# Reshaping a nanobody against a cupin barrel

The target is a Cupin 2 conserved barrel domain-containing protein, possibly just one domain of it: MLIKKDKAKIVDKGAKKIRKYTSPGRKLEINHMILNGRTPEREGTFLCETKVHFMVFVIKGNGKMYVGDEIFEVSEGDCVDVPAGTKFAAEGYDFEYITAESPAWYSEQATIVDKDGNIVEK

The starting binder is a 113-residue nanobody: DVQLVESGGGLVQPGGSLRLSCAASESIFRGYSMAWYRQGPGEQRELVAVIFVSGSTGYADSVKGRFTISRDNAKNMVYLLMSNLRPEDTAVYYCNRLRRDPWGQGTQVTVSS

The two are predicted to dock like this:
Amino acid sequence: MLIKKDKAKIVDKGAKKIRKYTSPGRKLEINHMILNGRTPEREGTFLCETKVHFMVFVIKGNGKMYVGDEIFEVSEGDCVDVPAGTKFAAEGYDFEYITAESPAWYSEQATIVDKDGNIVEK
Amino acid sequence: DVQLVESGGGLVQPGGSLRLSCAASESIFRGYSMAWYRQGPGEQRELVAVIFVSGSTGYADSVKGRFTISRDNAKNMVYLLMSNLRPEDTAVYYCNRLRRDPWGQGTQVTVSS
Repeated sequence: MLIKKDKAKIVDKGAKKIRKYTSPGRKLEINHMILNGRTPEREGTFLCETKVHFMVFVIKGNGKMYVGDEIFEVSEGDCVDVPAGTKFAAEGYDFEYITAESPAWYSEQATIVDKDGNIVEK
Repeated sequence: DVQLVESGGGLVQPGGSLRLSCAASESIFRGYSMAWYRQGPGEQRELVAVIFVSGSTGYADSVKGRFTISRDNAKNMVYLLMSNLRPEDTAVYYCNRLRRDPWGQGTQVTVSS
């Protein structure tokens, strides 16, 4: 099945713009991400996907990625693996990457945590 | 109780300089990246510059080398120093927390001979 660009779901808010391509049955999802700022936006906070495993493939520019307790400086062609339950943040300007997610993202599994892993908001 | 106030705009000749200021409430500013946007007549707002809490910065290609964003965390202030201004820089300039409501009224910059 073809998912055309103009039929993909768009999330365009704050620091990020996301074009989402969700497989039927929701077993896989690919996102095109454009980042101008930080995600999550508040310094010292991290996304924790409790059920979704994702990989990040950088397609344009440079960025910084916080993965667990490590900090990576990444650039075009680099790939980062983020298992479910691993805290994650990214920041950059004019920074683009693809995420591959399994399963497709859903809000009930996502949390925001601090550097110690304590839940700070949903 | 939440506000953003931009100031420092005006009329300037090509090649001139201006310094824009943004006063932000603590709840908008503290712990967040801040940015300057601009909007020309009939255009969408475009991102001009971003400054991270760390002090790291990013710039649109059209303003690199001419504009400098800075922040004063003690005063909850963001600044944009604009040098070597061109007619194409004419716009209303807004500071914001990365496209989040609310927006201020902006400050007009006009570059004209």

The site has three neighboring patches on the target: D12 through K17, the loop residues from N36 to E43, and E91 through Y93. The binder's CDR3 faces the first, CDR1 the second and CDR2 mainly the third, helped by framework residues L47 and A60. Numbering runs sequentially along each chain, without an antibody scheme. All structures and outcomes here are computed, not measured.

## 1. V50->P and G58->Y

Once V50->P and G58->Y are introduced, the nanobody is predicted to bind more weakly. Its V50 rests against the target's Y93, which G58 only grazes, and the variant has no reliable placement. Proline may distort the strand, or tyrosine may be too bulky.

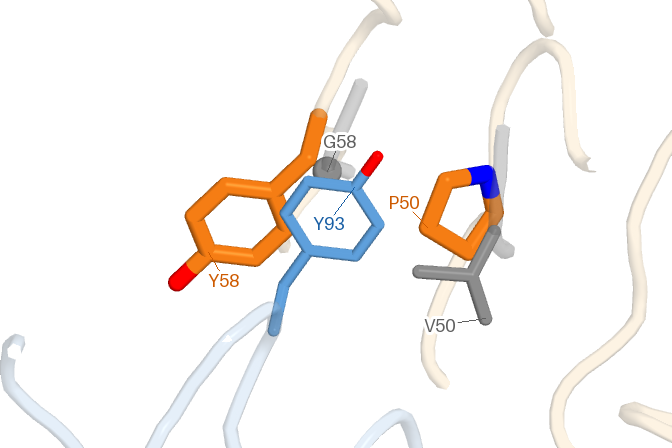
V50->P and G58->Y beside target Y93, with old side chains gray, new ones orange and target residues blue. Only one of the repeated predictions is pictured each time, with dashes for its possible hydrogen bonds; the text counts only contacts that most of the models share.

## 2. R99->Q and R100->Q

The R99->Q, R100->Q variant's predicted affinity decreases. The binder's R99 forms a salt bridge with target D12 and hydrogen bonds to the backbone of G14 and K16, while R100 pairs with target E41. Neutral glutamines cannot make either salt bridge, which may be why the docking becomes uncertain.

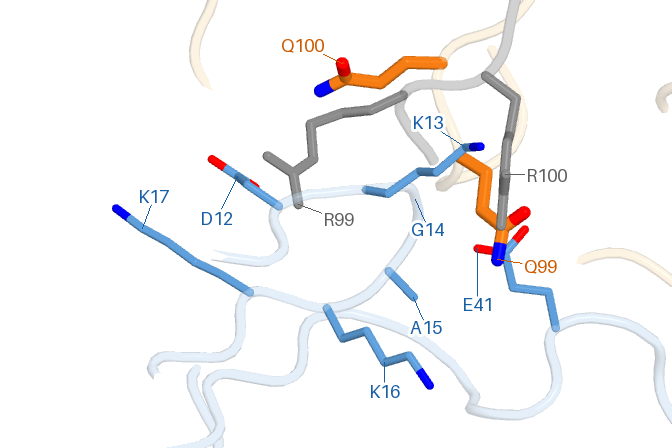
R99->Q and R100->Q laid onto the earlier pose, near target D12 through K17 and E41.

## 3. V50->Q and F52->L

Together, V50->Q and F52->L are strongly favorable for predicted binding. Q50 keeps valine's contact with target Y93 and adds hydrogen bonds to the backbone of G37 and G92. L52 still lies against target G37 and E91, giving up phenylalanine's contact with G92. The binder's Y59 also gains a backbone hydrogen bond to Y93.

Glycines leave their backbone accessible, which plausibly suits a long polar side chain, though the swaps share the credit. Both carry forward.

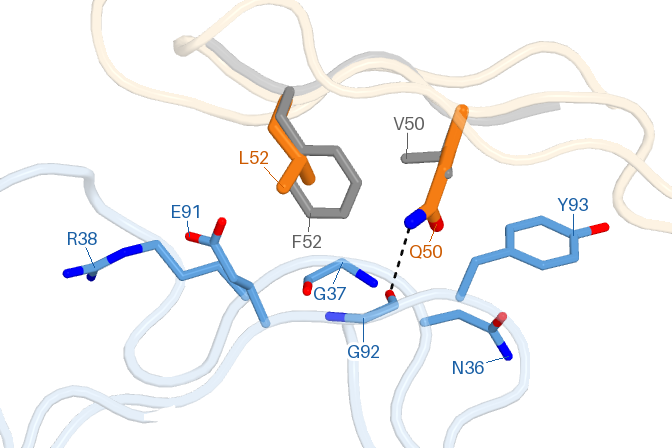
V50->Q and F52->L among target N36 through R38 and E91 through Y93.

## 4. Y32->Q and R100->Y

Here's the takeaway for Y32->Q with R100->Y: predicted binding deteriorates sharply. The binder's Y32 lies against target E41 and R42, and R100 forms a salt bridge with that same E41. Losing both a ring and a charge there may explain why the model cannot settle on a complex.

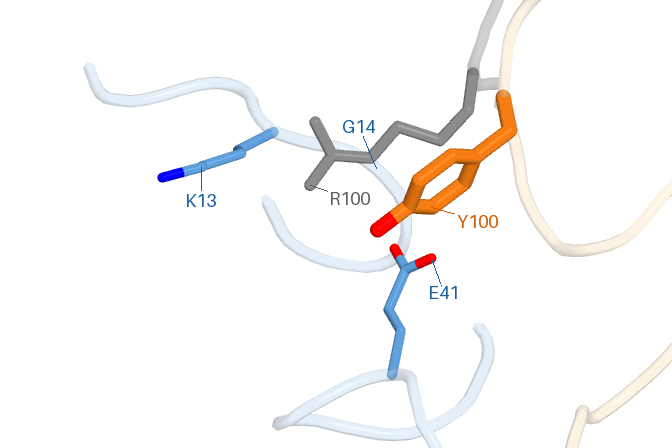
R100->Y near target K13, G14 and E41.

## 5. G58->M

With G58->M, the nanobody is expected to become a much weaker binder. Its glycine makes only glancing contact with target Y93, yet methionine leaves no dependable pose. There may be little room here, or the binder may need glycine's backbone flexibility.

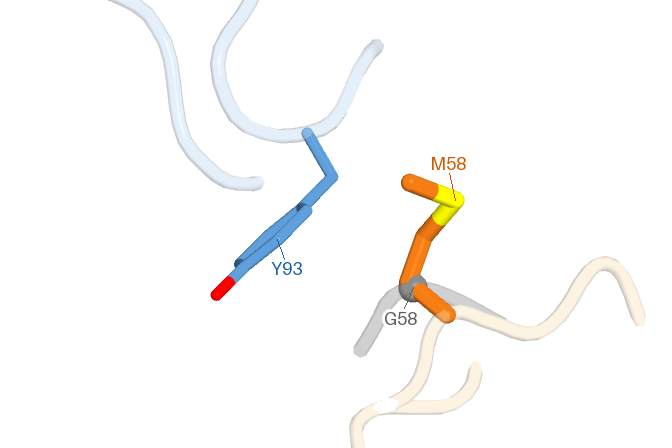
G58->M beside target Y93.

## 6. Q50->L and V53->R

The Q50->L, V53->R variant's predicted affinity falls steeply. Leucine cannot supply Q50's hydrogen bonds to target G37 and G92. Arginine might seem a natural partner for target E43, which V53 touches, but the variant docks too uncertainly to show any pairing. Either swap could be responsible.

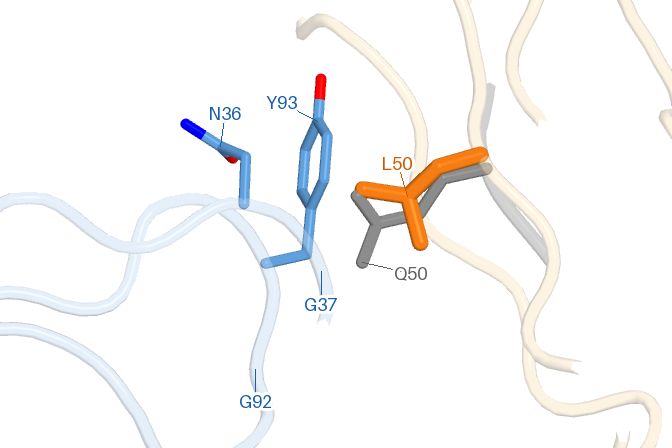
Q50->L near target N36, G37, G92 and Y93.

## 7. Q50->I

Q50->I is unfavorable for predicted binding. Isoleucine sits against target N36 and Y93 but loses both hydrogen bonds to the target backbone. Elsewhere, binder S54 gains a hydrogen bond to target E91, and binder L98 loses touch with G37. This single swap suggests that nonpolar packing cannot replace glutamine's amide.

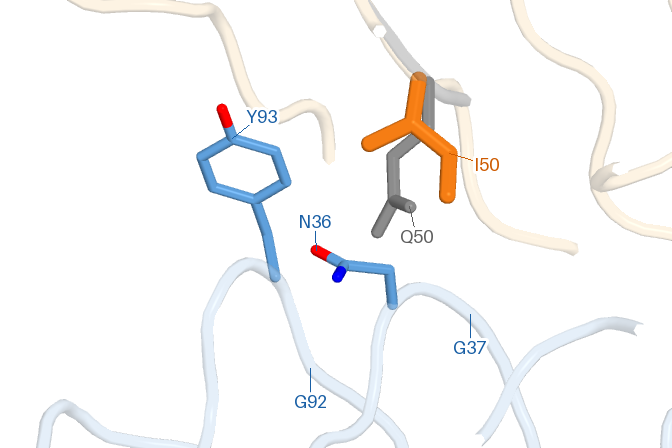
Q50->I among target N36, G37, G92 and Y93.

## 8. L52->F and G58->N

Here's the takeaway for L52->F with G58->N: modelled binding gets much worse. Phenylalanine returns where leucine meets target G37 and E91, asparagine enters near Y93, and no trustworthy arrangement emerges. The starting design docked with F52, so suspicion leans toward position 58.

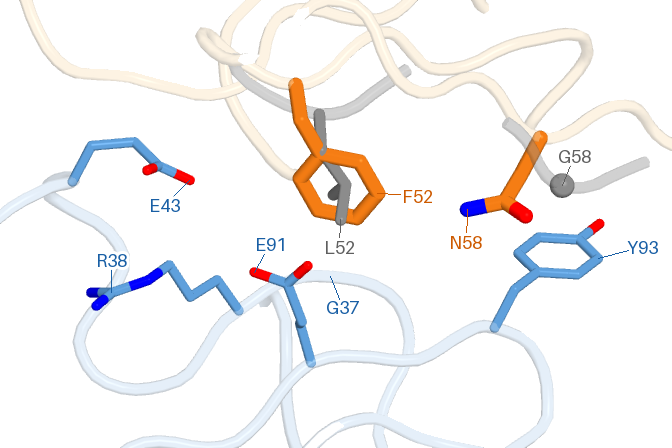
L52->F and G58->N near target G37, R38, E43, E91 and Y93.

## 9. G58->F and R99->H

Once G58->F and R99->H are in place, predicted binding is far weaker. Histidine is shorter than arginine and mostly neutral, a poor stand-in for R99's links to target D12, G14 and K16. Phenylalanine adds bulk near target Y93. The placement is unresolved, and so is each swap's share of the loss.

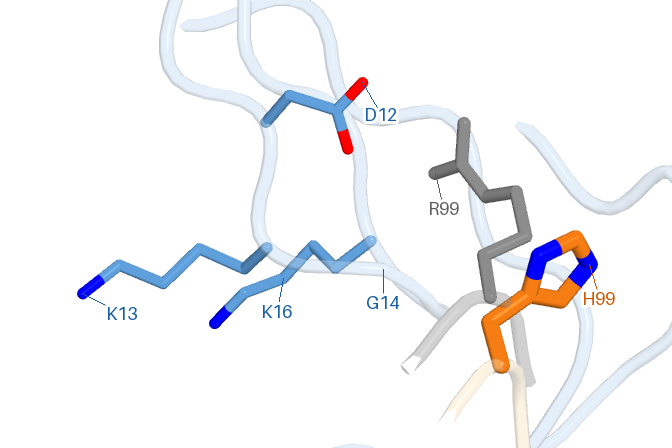
R99->H near target D12, K13, G14 and K16.

## 10. G58->T

The G58->T variant's computed affinity drops sharply. Even this modest polar side chain near target Y93 leaves the complex ill-defined. Since methionine fares similarly, the trouble seems to be the loss of glycine itself.

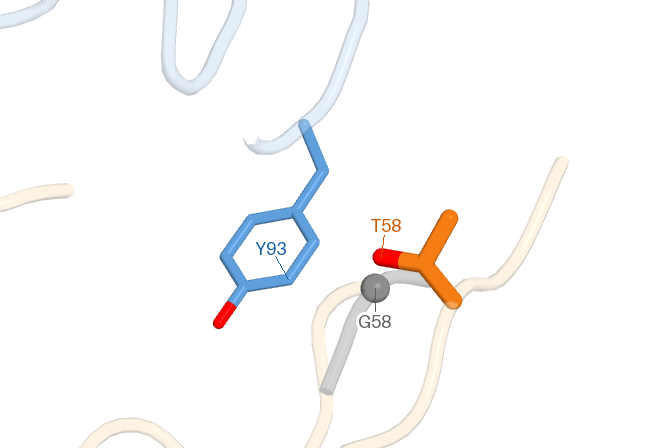
G58->T beside target Y93.

## 11. L98->S

L98->S is favorable for predicted binding. In the best design so far, this CDR3 leucine leans on target G37. Serine instead nestles against target G14 and A15 and hydrogen bonds to E41. A small polar residue appears to suit this spot between bare backbone and an acid, and S98 carries forward.

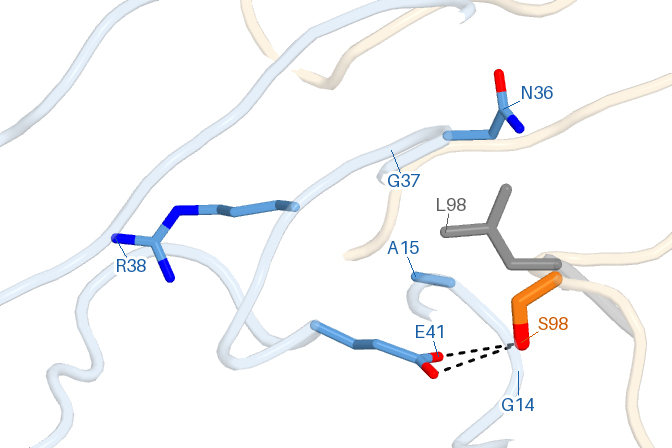
L98->S among target G14, A15, N36 through R38 and E41.

## 12. R30->K and S33->T

Here's the takeaway for R30->K with S33->T: predicted binding improves. Lysine only brushes target R42, as arginine did. Threonine turns serine's faint contact with target G37 and R38 into real packing against G37, while binder L52 loses its contact with that glycine. The extra methyl group is a plausible cause, but neither swap is tested alone. Both join the best design so far.

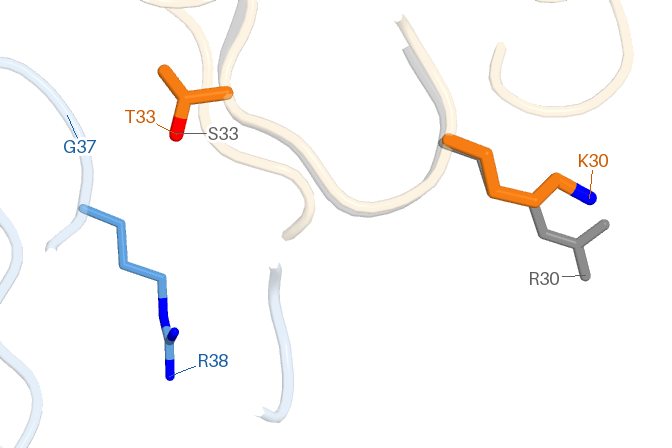
S33->T and R30->K, with target G37 and R38.

## 13. G58->V

With G58->V, the nanobody is predicted to bind much more weakly. Valine replaces the glycine skimming target Y93, and the model finds no convincing fit. As with methionine and threonine, crowding or backbone strain could be responsible.

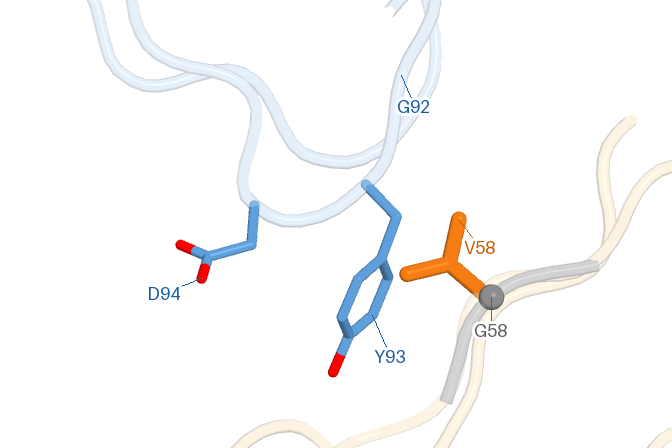
G58->V laid onto the earlier pose, near target G92, Y93 and D94.

## 14. R99->K and R100->F

The R99->K, R100->F variant's expected affinity decreases. K99 preserves the salt bridge to target D12 but loses the hydrogen bond to G14's backbone. F100 makes no lasting contact, whereas arginine touched target G14 and paired with E41. Keeping one charge seems insufficient, though the two losses cannot be separated.

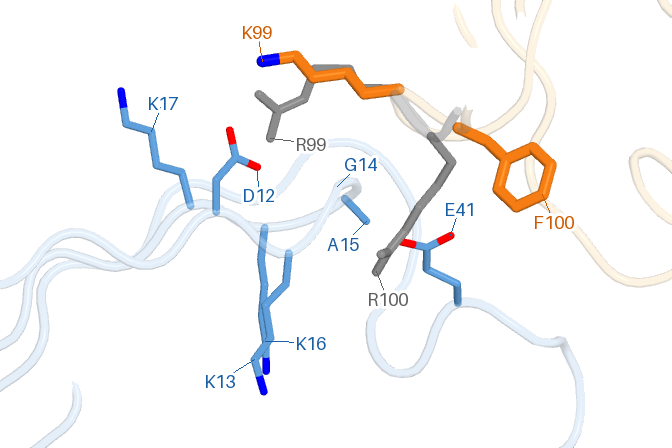
R99->K and R100->F near target D12 through K17 and E41.

## 15. S98->V

S98->V is unfavorable for modelled binding. Serine touches target G14 and A15, while valine reaches only A15, and contact with G14 passes from binder R100 to R99. Serine's hydrogen bond to E41 is already absent from the best design so far, so its advantage over valine and leucine may owe more to small size.

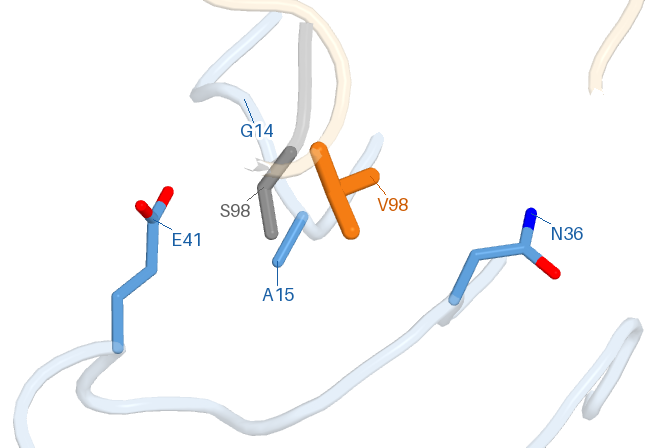
S98->V near target G14, A15, N36 and E41.

## 16. K30->S and L52->F

Here's the takeaway for K30->S with L52->F: predicted binding deteriorates. Serine gives up lysine's faint contact with target R42. Phenylalanine touches target G37, E91 and G92, where leucine meets only E91, and contact with G14 again shifts from binder R100 to R99. The contacts don't clearly explain the decline.

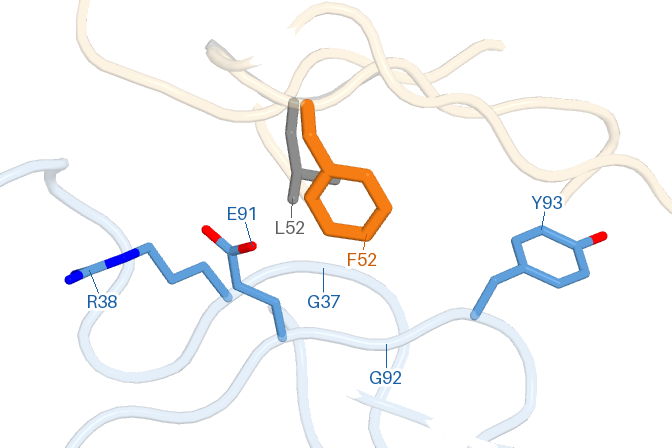
L52->F near target G37, R38 and E91 through Y93.

## What this target wants

The best design overall is variant 12: DVQLVESGGGLVQPGGSLRLSCAASESIFKGYTMAWYRQGPGEQRELVAQILVSGSTGYADSVKGRFTISRDNAKNMVYLLMSNLRPEDTAVYYCNRSRRDPWGQGTQVTVSS

It carries R30->K, S33->T, V50->Q, F52->L and L98->S. Its interface is confidently modelled, and it is predicted to bind far better than the starting nanobody.

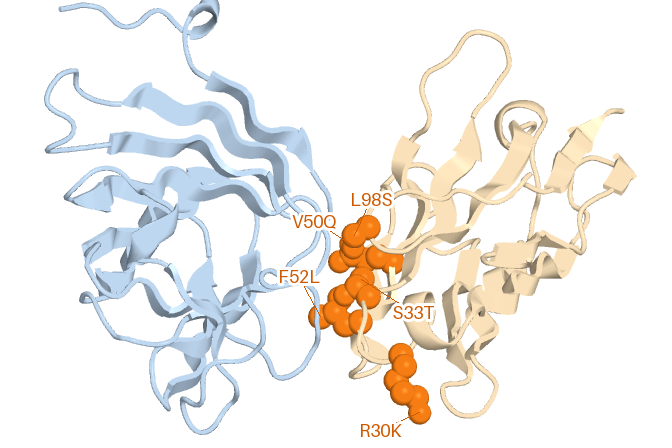
The final complex, with the target pale blue, the binder pale orange and side chains that differ from the start as orange spheres.

The predictions favor a binder that meets this target's exposed backbone and acidic side chains. In CDR2, that means glutamine at 50 to hydrogen bond with target G37 and G92, accompanied by leucine at 52 against E91. In CDR3, it means a small serine at 98 beside target G14 and A15, followed by arginines at 99 and 100 for D12 and E41, although the arginines are only tested in paired swaps.

In CDR1, the favored design has K30 and T33, adopted together, with threonine against target G37. It retains Y32 against target E41 and R42, and G31's backbone hydrogen bond to E43. The binder's V53 also rests on E43, while L47 and A60 hold target Y93.

The predictions argue against nonpolar residues at binder positions 50 and 98, and against removing the CDR3 charges. Most consistently, they favor keeping glycine at 58: it hardly contacts the target, yet every variant that replaces it fares worse.